# Fitting a minibinder to a strand edge and a helical face

How can one small protein satisfy both the exposed backbone of a strand and a greasy helical surface bordered by charges? That was the problem posed by our target, a DUF3368 domain-containing protein from Bacteroidota. Backbone groups need precisely aligned hydrogen-bond partners, while nonpolar side chains need a complementary shape. All structures and binding effects here were computed, not measured, and may be mistaken.

Target sequence: MLKIVISDTSTLILFQKIEQLDLLEKLYGKVITTPEIADEYGEKLPDWIGIESVSDKKYQEFIETQVDIGEASAIALAKEYKDVFEP

Starting minibinder, 93 residues: SEKVILLAFAANFDAAKMAAIVSLEELKKISDKLNEEIEELREELKKVSDPKRKKFLQKLLRNMKKFAKVIAEVIKIKEDMGFDEDEEESSSS

The binder laid its first strand alongside target residues K3 to V5. Its first helix rested on target L27, its second lay near target I18, and its third covered the target helix bearing S10 and L14. Each candidate was made from the running best, initially this design, and compared with it.

## The strand and the helical contacts

We begin with V4I, at a binder valine that touched target V5, A78 and Y81. Predicted affinity hardly moved, and the edit was not kept. The isoleucine still met target A78 and Y81 but traded V5 for K3, apparently an even exchange.

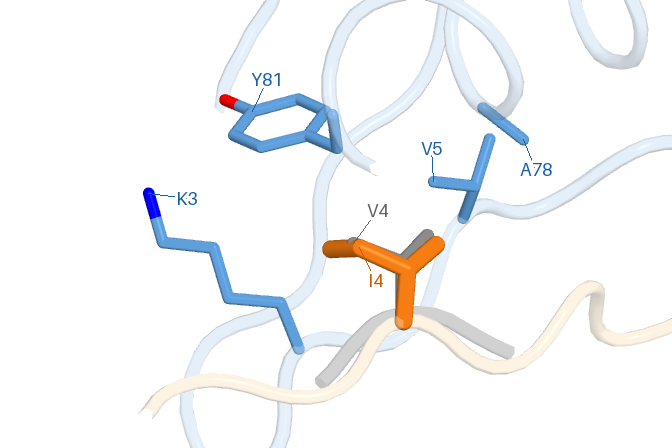
Binder edit V4I, with the old side chain in gray, the new one in orange, and target K3, V5, A78 and Y81 in blue. Each close-up shows one of several predicted models, with close polar atoms joined by dashes; some don't hold up in repeat predictions, and the text doesn't count them.

On the third helix, M64N replaced a methionine lying against target L14 and K17. This was computed to be unfavorable. The asparagine reached only L14, and binder L60 also lost touch with target K17. A short polar amide probably covered this patch less well than a long nonpolar chain.

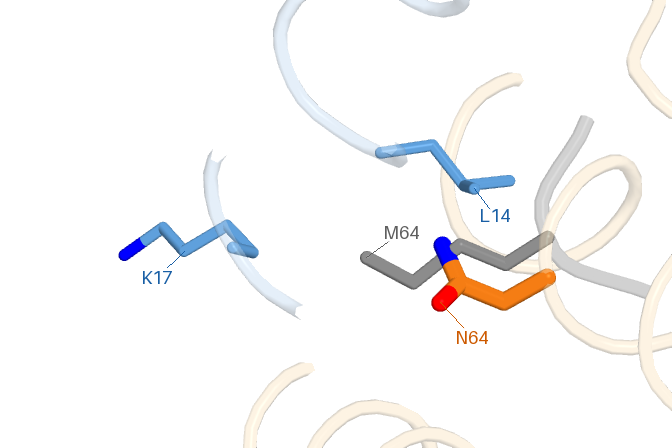
Binder edit M64N beside target L14 and K17.

The next candidate was L7I/F13L/I30N. Binder L7 had contacted target I4, I6 and Y28, binder F13 target F15 and L27, and binder I30 target Q20. It scored below the running best. The new isoleucine lost target I6, and the leucine met target Y28 in place of F15 and L27. Added hydrogen bonds to target S7 and Q20 may not have repaid the lost packing, though no single edit could be blamed.

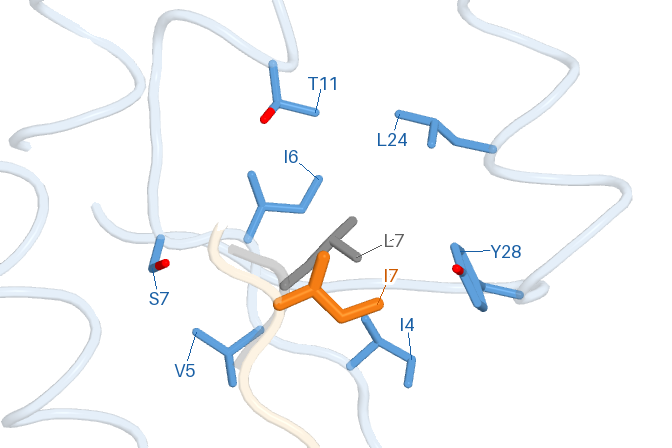
Binder edit L7I among target I4, V5, I6, S7, T11, L24 and Y28.

N63E put a charge where an asparagine had hydrogen-bonded to target D8 and S10. The edit was computed to be roughly neutral and was set aside. The glutamate lost those bonds and only grazed target L14, suggesting that they offered little net gain over bonds to water.

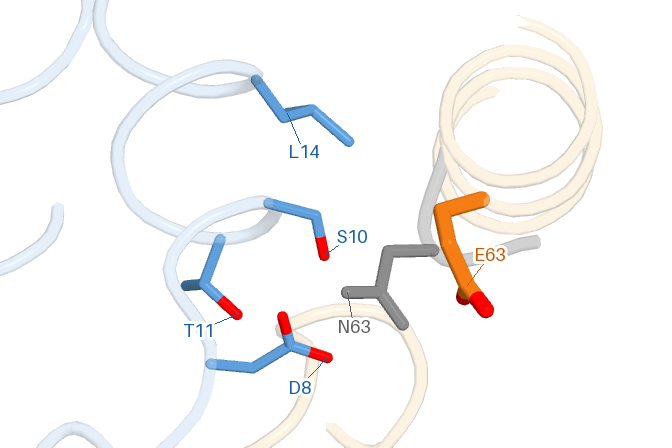
Binder edit N63E near target D8, S10, T11 and L14.

In the second helix, K33P replaced a lysine that leaned on target I18. Predicted affinity fell. Proline scarcely reached I18 and, lacking a backbone amide hydrogen, may also have disturbed the helix.

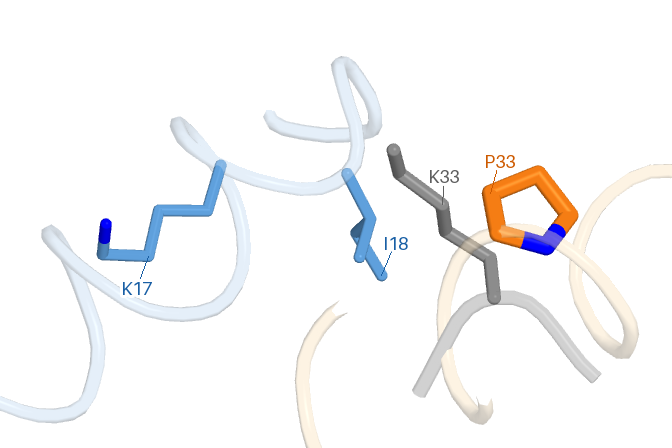
Binder edit K33P beside target K17 and I18.

V4M/M18D/I21D changed the valine facing target V5, A78 and Y81, along with binder M18 and I21, which covered target L27, with I21 also touching target K26. The combination was expected to reduce affinity sharply. No reliable bound arrangement emerged. Pressing carboxylates against a leucine would be costly, which offered a plausible explanation, although the edits were not separated.

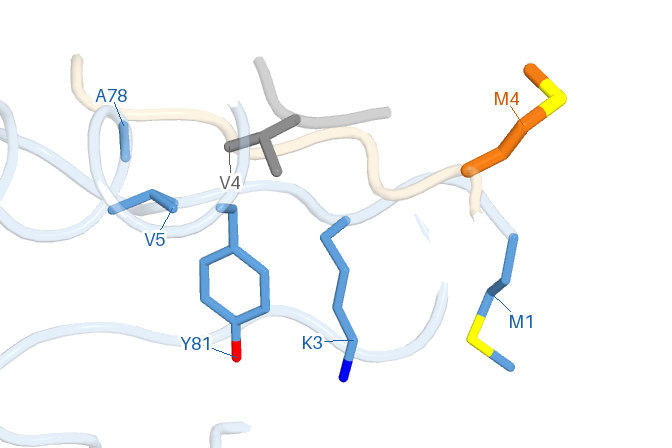
Binder edit V4M, overlaid on the earlier design's pose, with target M1, K3, V5, A78 and Y81.

Nearby, K17V removed a binder lysine that lay against target L27 and hydrogen-bonded to its backbone. This candidate scored about level with the running best, which stayed in place. Valine only brushed L27, so the lysine's contacts appeared dispensable.

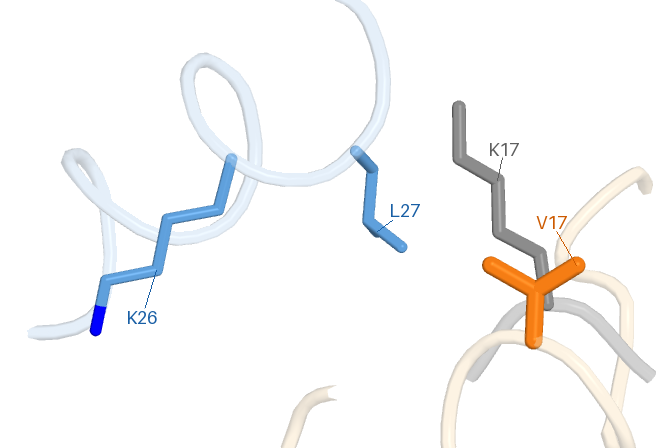
Binder edit K17V next to target K26 and L27.

E2K/M18N/V22M returned to the methionine over target L27. Binder E2 had no consistent partner, and binder V22 just grazed target L23. Predicted affinity fell steeply, and the binder could not be placed with confidence. Both candidates with a polar residue at position 18 had now fared badly, hinting at a need for nonpolar cover there, but each carried other edits.

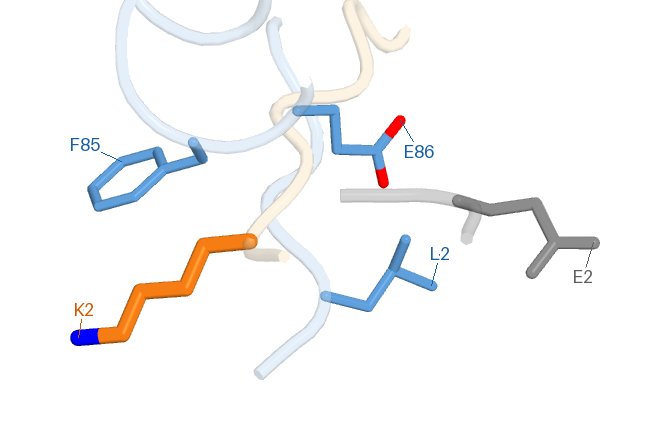
Binder edit E2K, superimposed on the earlier design's pose, with target L2, F85 and E86.

## The paired strand and the second helix

K3E/I5A/L7V changed the binder residues whose backbones paired with target K3 and V5. Binder I5 also touched target L2 and I4, and binder L7 target I4, I6 and Y28. Predicted affinity was about unchanged, and the edits were not carried forward. All three new residues made only glancing contacts, without the former backbone bonds. The contacts did not explain why this cost so little.

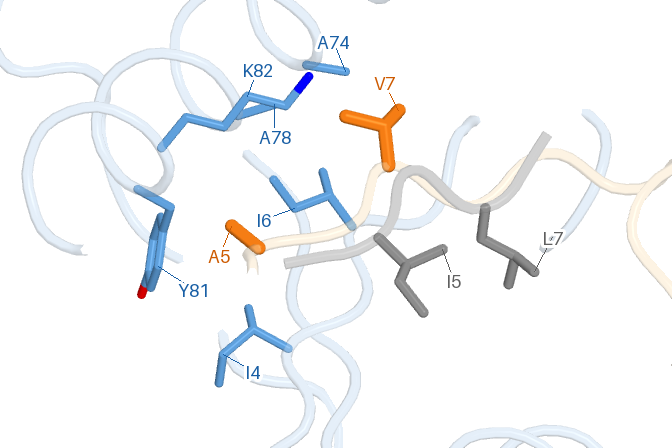
Binder edits L7V and I5A, with the old binder overlaid on the new pose, near target I4, I6, A74, A78, Y81 and K82.

L7V/L34K/E37R shortened that same strand leucine while changing binder L34, which sat on target I18, and binder E37, which sat on target K17. It scored far below the running best, with no trustworthy pose. Since L7V had been tolerated in the previous combination, suspicion fell on the positive charges introduced beside a target isoleucine and lysine.

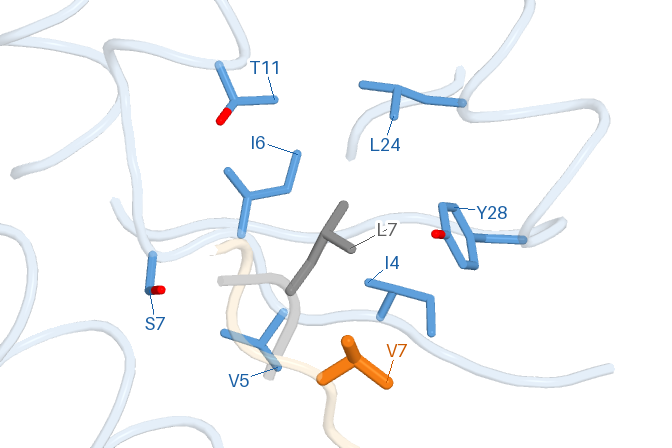
Binder edit L7V among target I4, V5, I6, S7, T11, L24 and Y28.

K3E/L34F/E37K again altered the partners of target I18 and K17, together with the binder lysine paired to target K3. This was computed to be strongly unfavorable, and the bound geometry was uncertain. Like the preceding candidate, it replaced binder L34 and made position 37 positive. Poor fit at target I18, repulsion from target K17, or both could have been responsible.

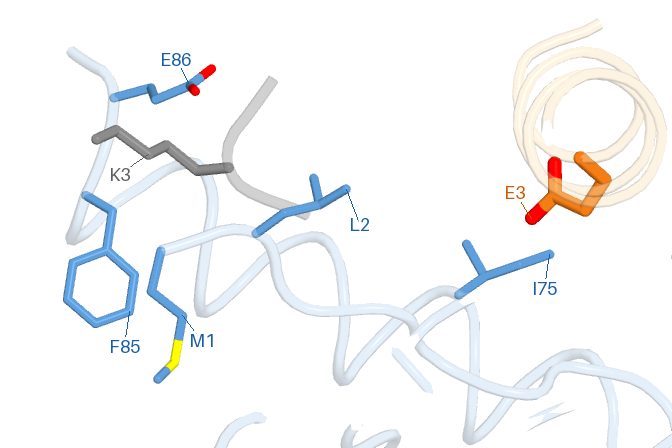
Binder edit K3E, placed on the earlier design's pose, with target M1, L2, I75, F85 and E86.

## The third helix and its neighbors

E2I/I30P/L60M changed the unengaged binder E2, the isoleucine beside target Q20, and a leucine nestled among target S10, I13, L14 and K17. Together, the edits were expected to reduce affinity. The new isoleucine found target M1 and F85, and the proline retained target Q20, but the methionine lost target L14 and K17. Either that loss or a proline within a helix might have outweighed the gains.

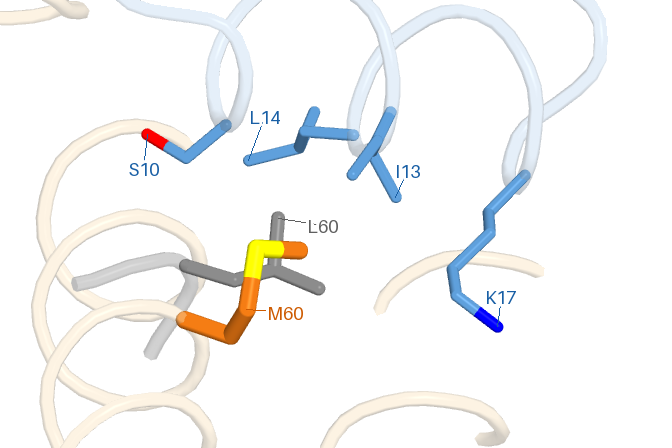
Binder edit L60M against target S10, I13, L14 and K17.

E26D/K59Q/L60S replaced the same leucine, a glutamate that skimmed target Q20, and a lysine that formed salt bridges with target D8, D68 and E71. Predicted affinity fell a long way. Neither the aspartate nor the glutamine held a steady contact, and the serine hardly reached target S10. Losing charge pairing and nonpolar cover together probably accounted for the drop, in unknown proportions.

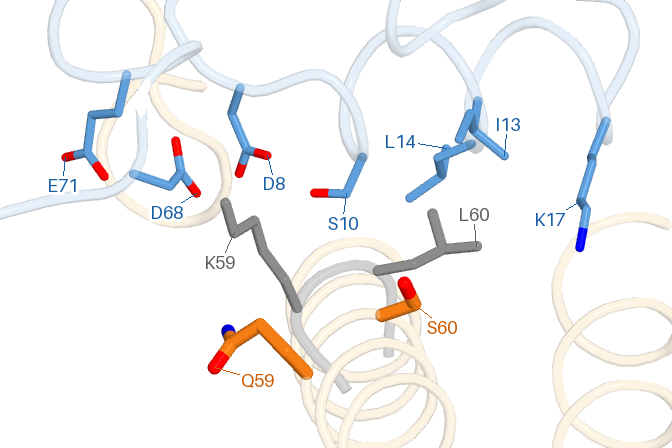
Binder edits L60S and K59Q with target D8, S10, I13, L14, K17, D68 and E71.

## The strand and the loops

Back on the strand came I5V/L6Q/A8L. Binder I5 had paired with target K3 and V5, binder L6 had touched target V5, A74, I75 and A78, and the backbone of binder A8 had bonded to target S7. Predicted affinity rose greatly, and this candidate became the running best.

The strand had slipped by one residue. Binder Q6 took over the backbone pairing, while binder V5 faced target K3, A78, Y81 and K82. Binder L8 lay against target I4 and Y28 and paired with target V5 and S7. Because side chains alternate sides along a strand, such a shift reassigns their partners. The new register probably fitted better, but the credit belonged to the edits as a set.

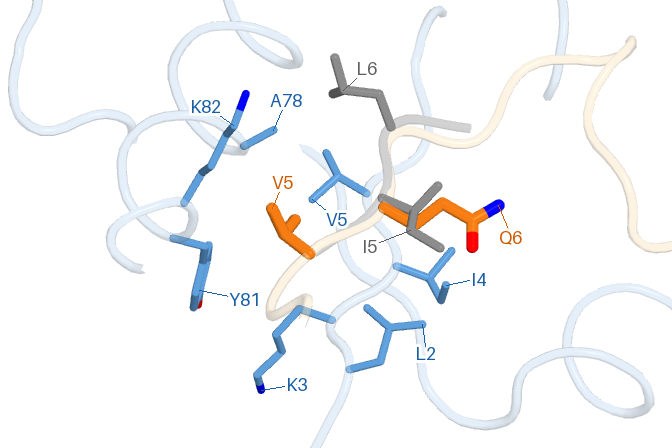
Binder edits I5V and L6Q along target L2, K3, I4, V5, A78, Y81 and K82.

Built on that design, K3N/V4H/Q6L changed a lysine touching target L2, a valine paired with target K3 and touching Y81, and the glutamine paired with target K3 and V5. It scored below the running best. The asparagine had no stable partner, the histidine paired with target I4, and the leucine with target I4 and I6. The strand had rearranged again, presumably into a less suitable alignment.

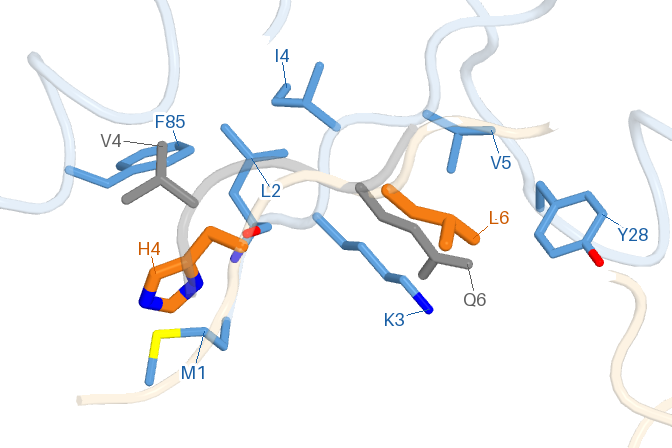
Binder edits Q6L and V4H near target M1, L2, K3, I4, V5, Y28 and F85.

V22T introduced a hydroxyl at a loop position in faint contact with target L23. The edit was computed to be unfavorable. Threonine touched L23 just as lightly, and binder V5 lost target K82, but these small differences gave no clear explanation.

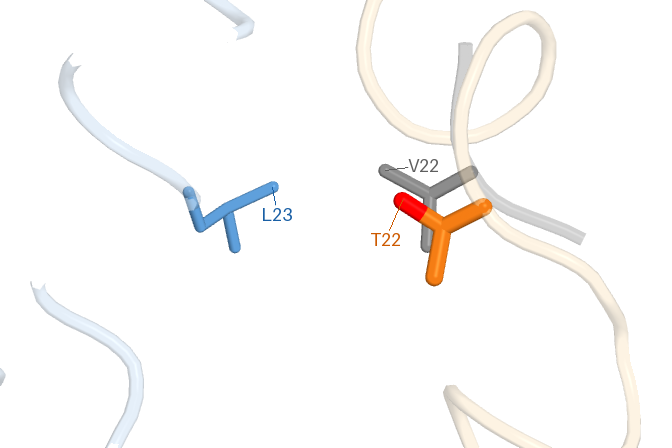
Binder edit V22T beside target L23.

F13V trimmed a loop phenylalanine that, in the running best, contacted target F15, L24, L27 and Y28. It was expected to enhance affinity and was kept. Valine retained only target F15, while binder L8 gained target L24 and binder M18 gained target L23. Removing the ring may have let these other side chains settle closer. The earlier F13L had come with other edits and the old register, so it was not an equivalent test.

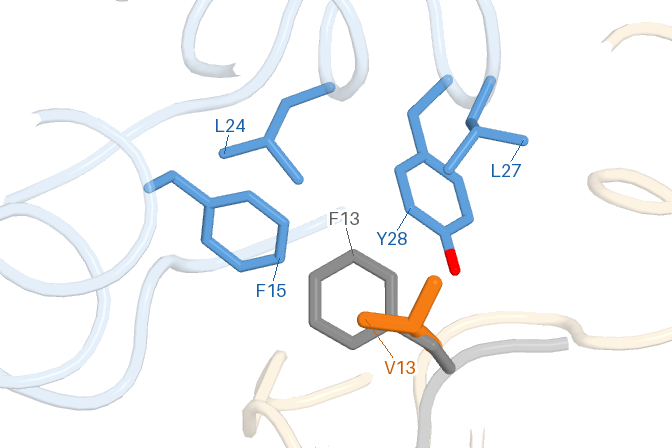
Binder edit F13V among target F15, L24, L27 and Y28.

## The whole interface

The overall best design carried I5V/L6Q/A8L/F13V. Its predicted affinity was far above that of the start, and its interface was modelled with confidence.

Final sequence: SEKVVQLLFAANVDAAKMAAIVSLEELKKISDKLNEEIEELREELKKVSDPKRKKFLQKLLRNMKKFAKVIAEVIKIKEDMGFDEDEEESSSS

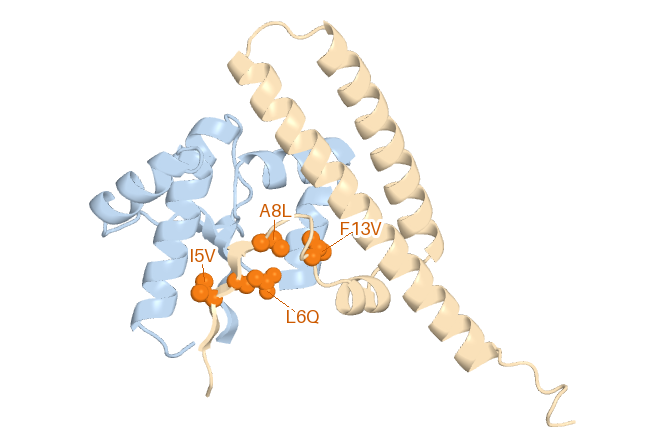
The final complex, with the target in pale blue, the binder in pale orange, and side chains differing from the start as orange spheres.

So what did this target want? The predictions favored a strand paired through binder positions 4, 6 and 8, with valine at 5 and leucine at 7 facing the target helix around A78, and leucine at 8 against target I4, L24 and Y28. In that register, they preferred valine to phenylalanine at binder position 13.

On the binder's helices, they favored methionine over asparagine at 64. Combined edits suggested, less firmly, keeping nonpolar M18 and I21 over target L27, L34 on target I18, and L60 beside target I13 and L14. The same kind of evidence supported binder K59 at the target's acidic cluster and binder E37 near target K17. Binder positions 17 and 63 looked more forgiving.

The predictions argued against proline in the second helix, threonine at binder position 22, polar side chains over the nonpolar helical patches, and combinations that brought positive charge toward target K17.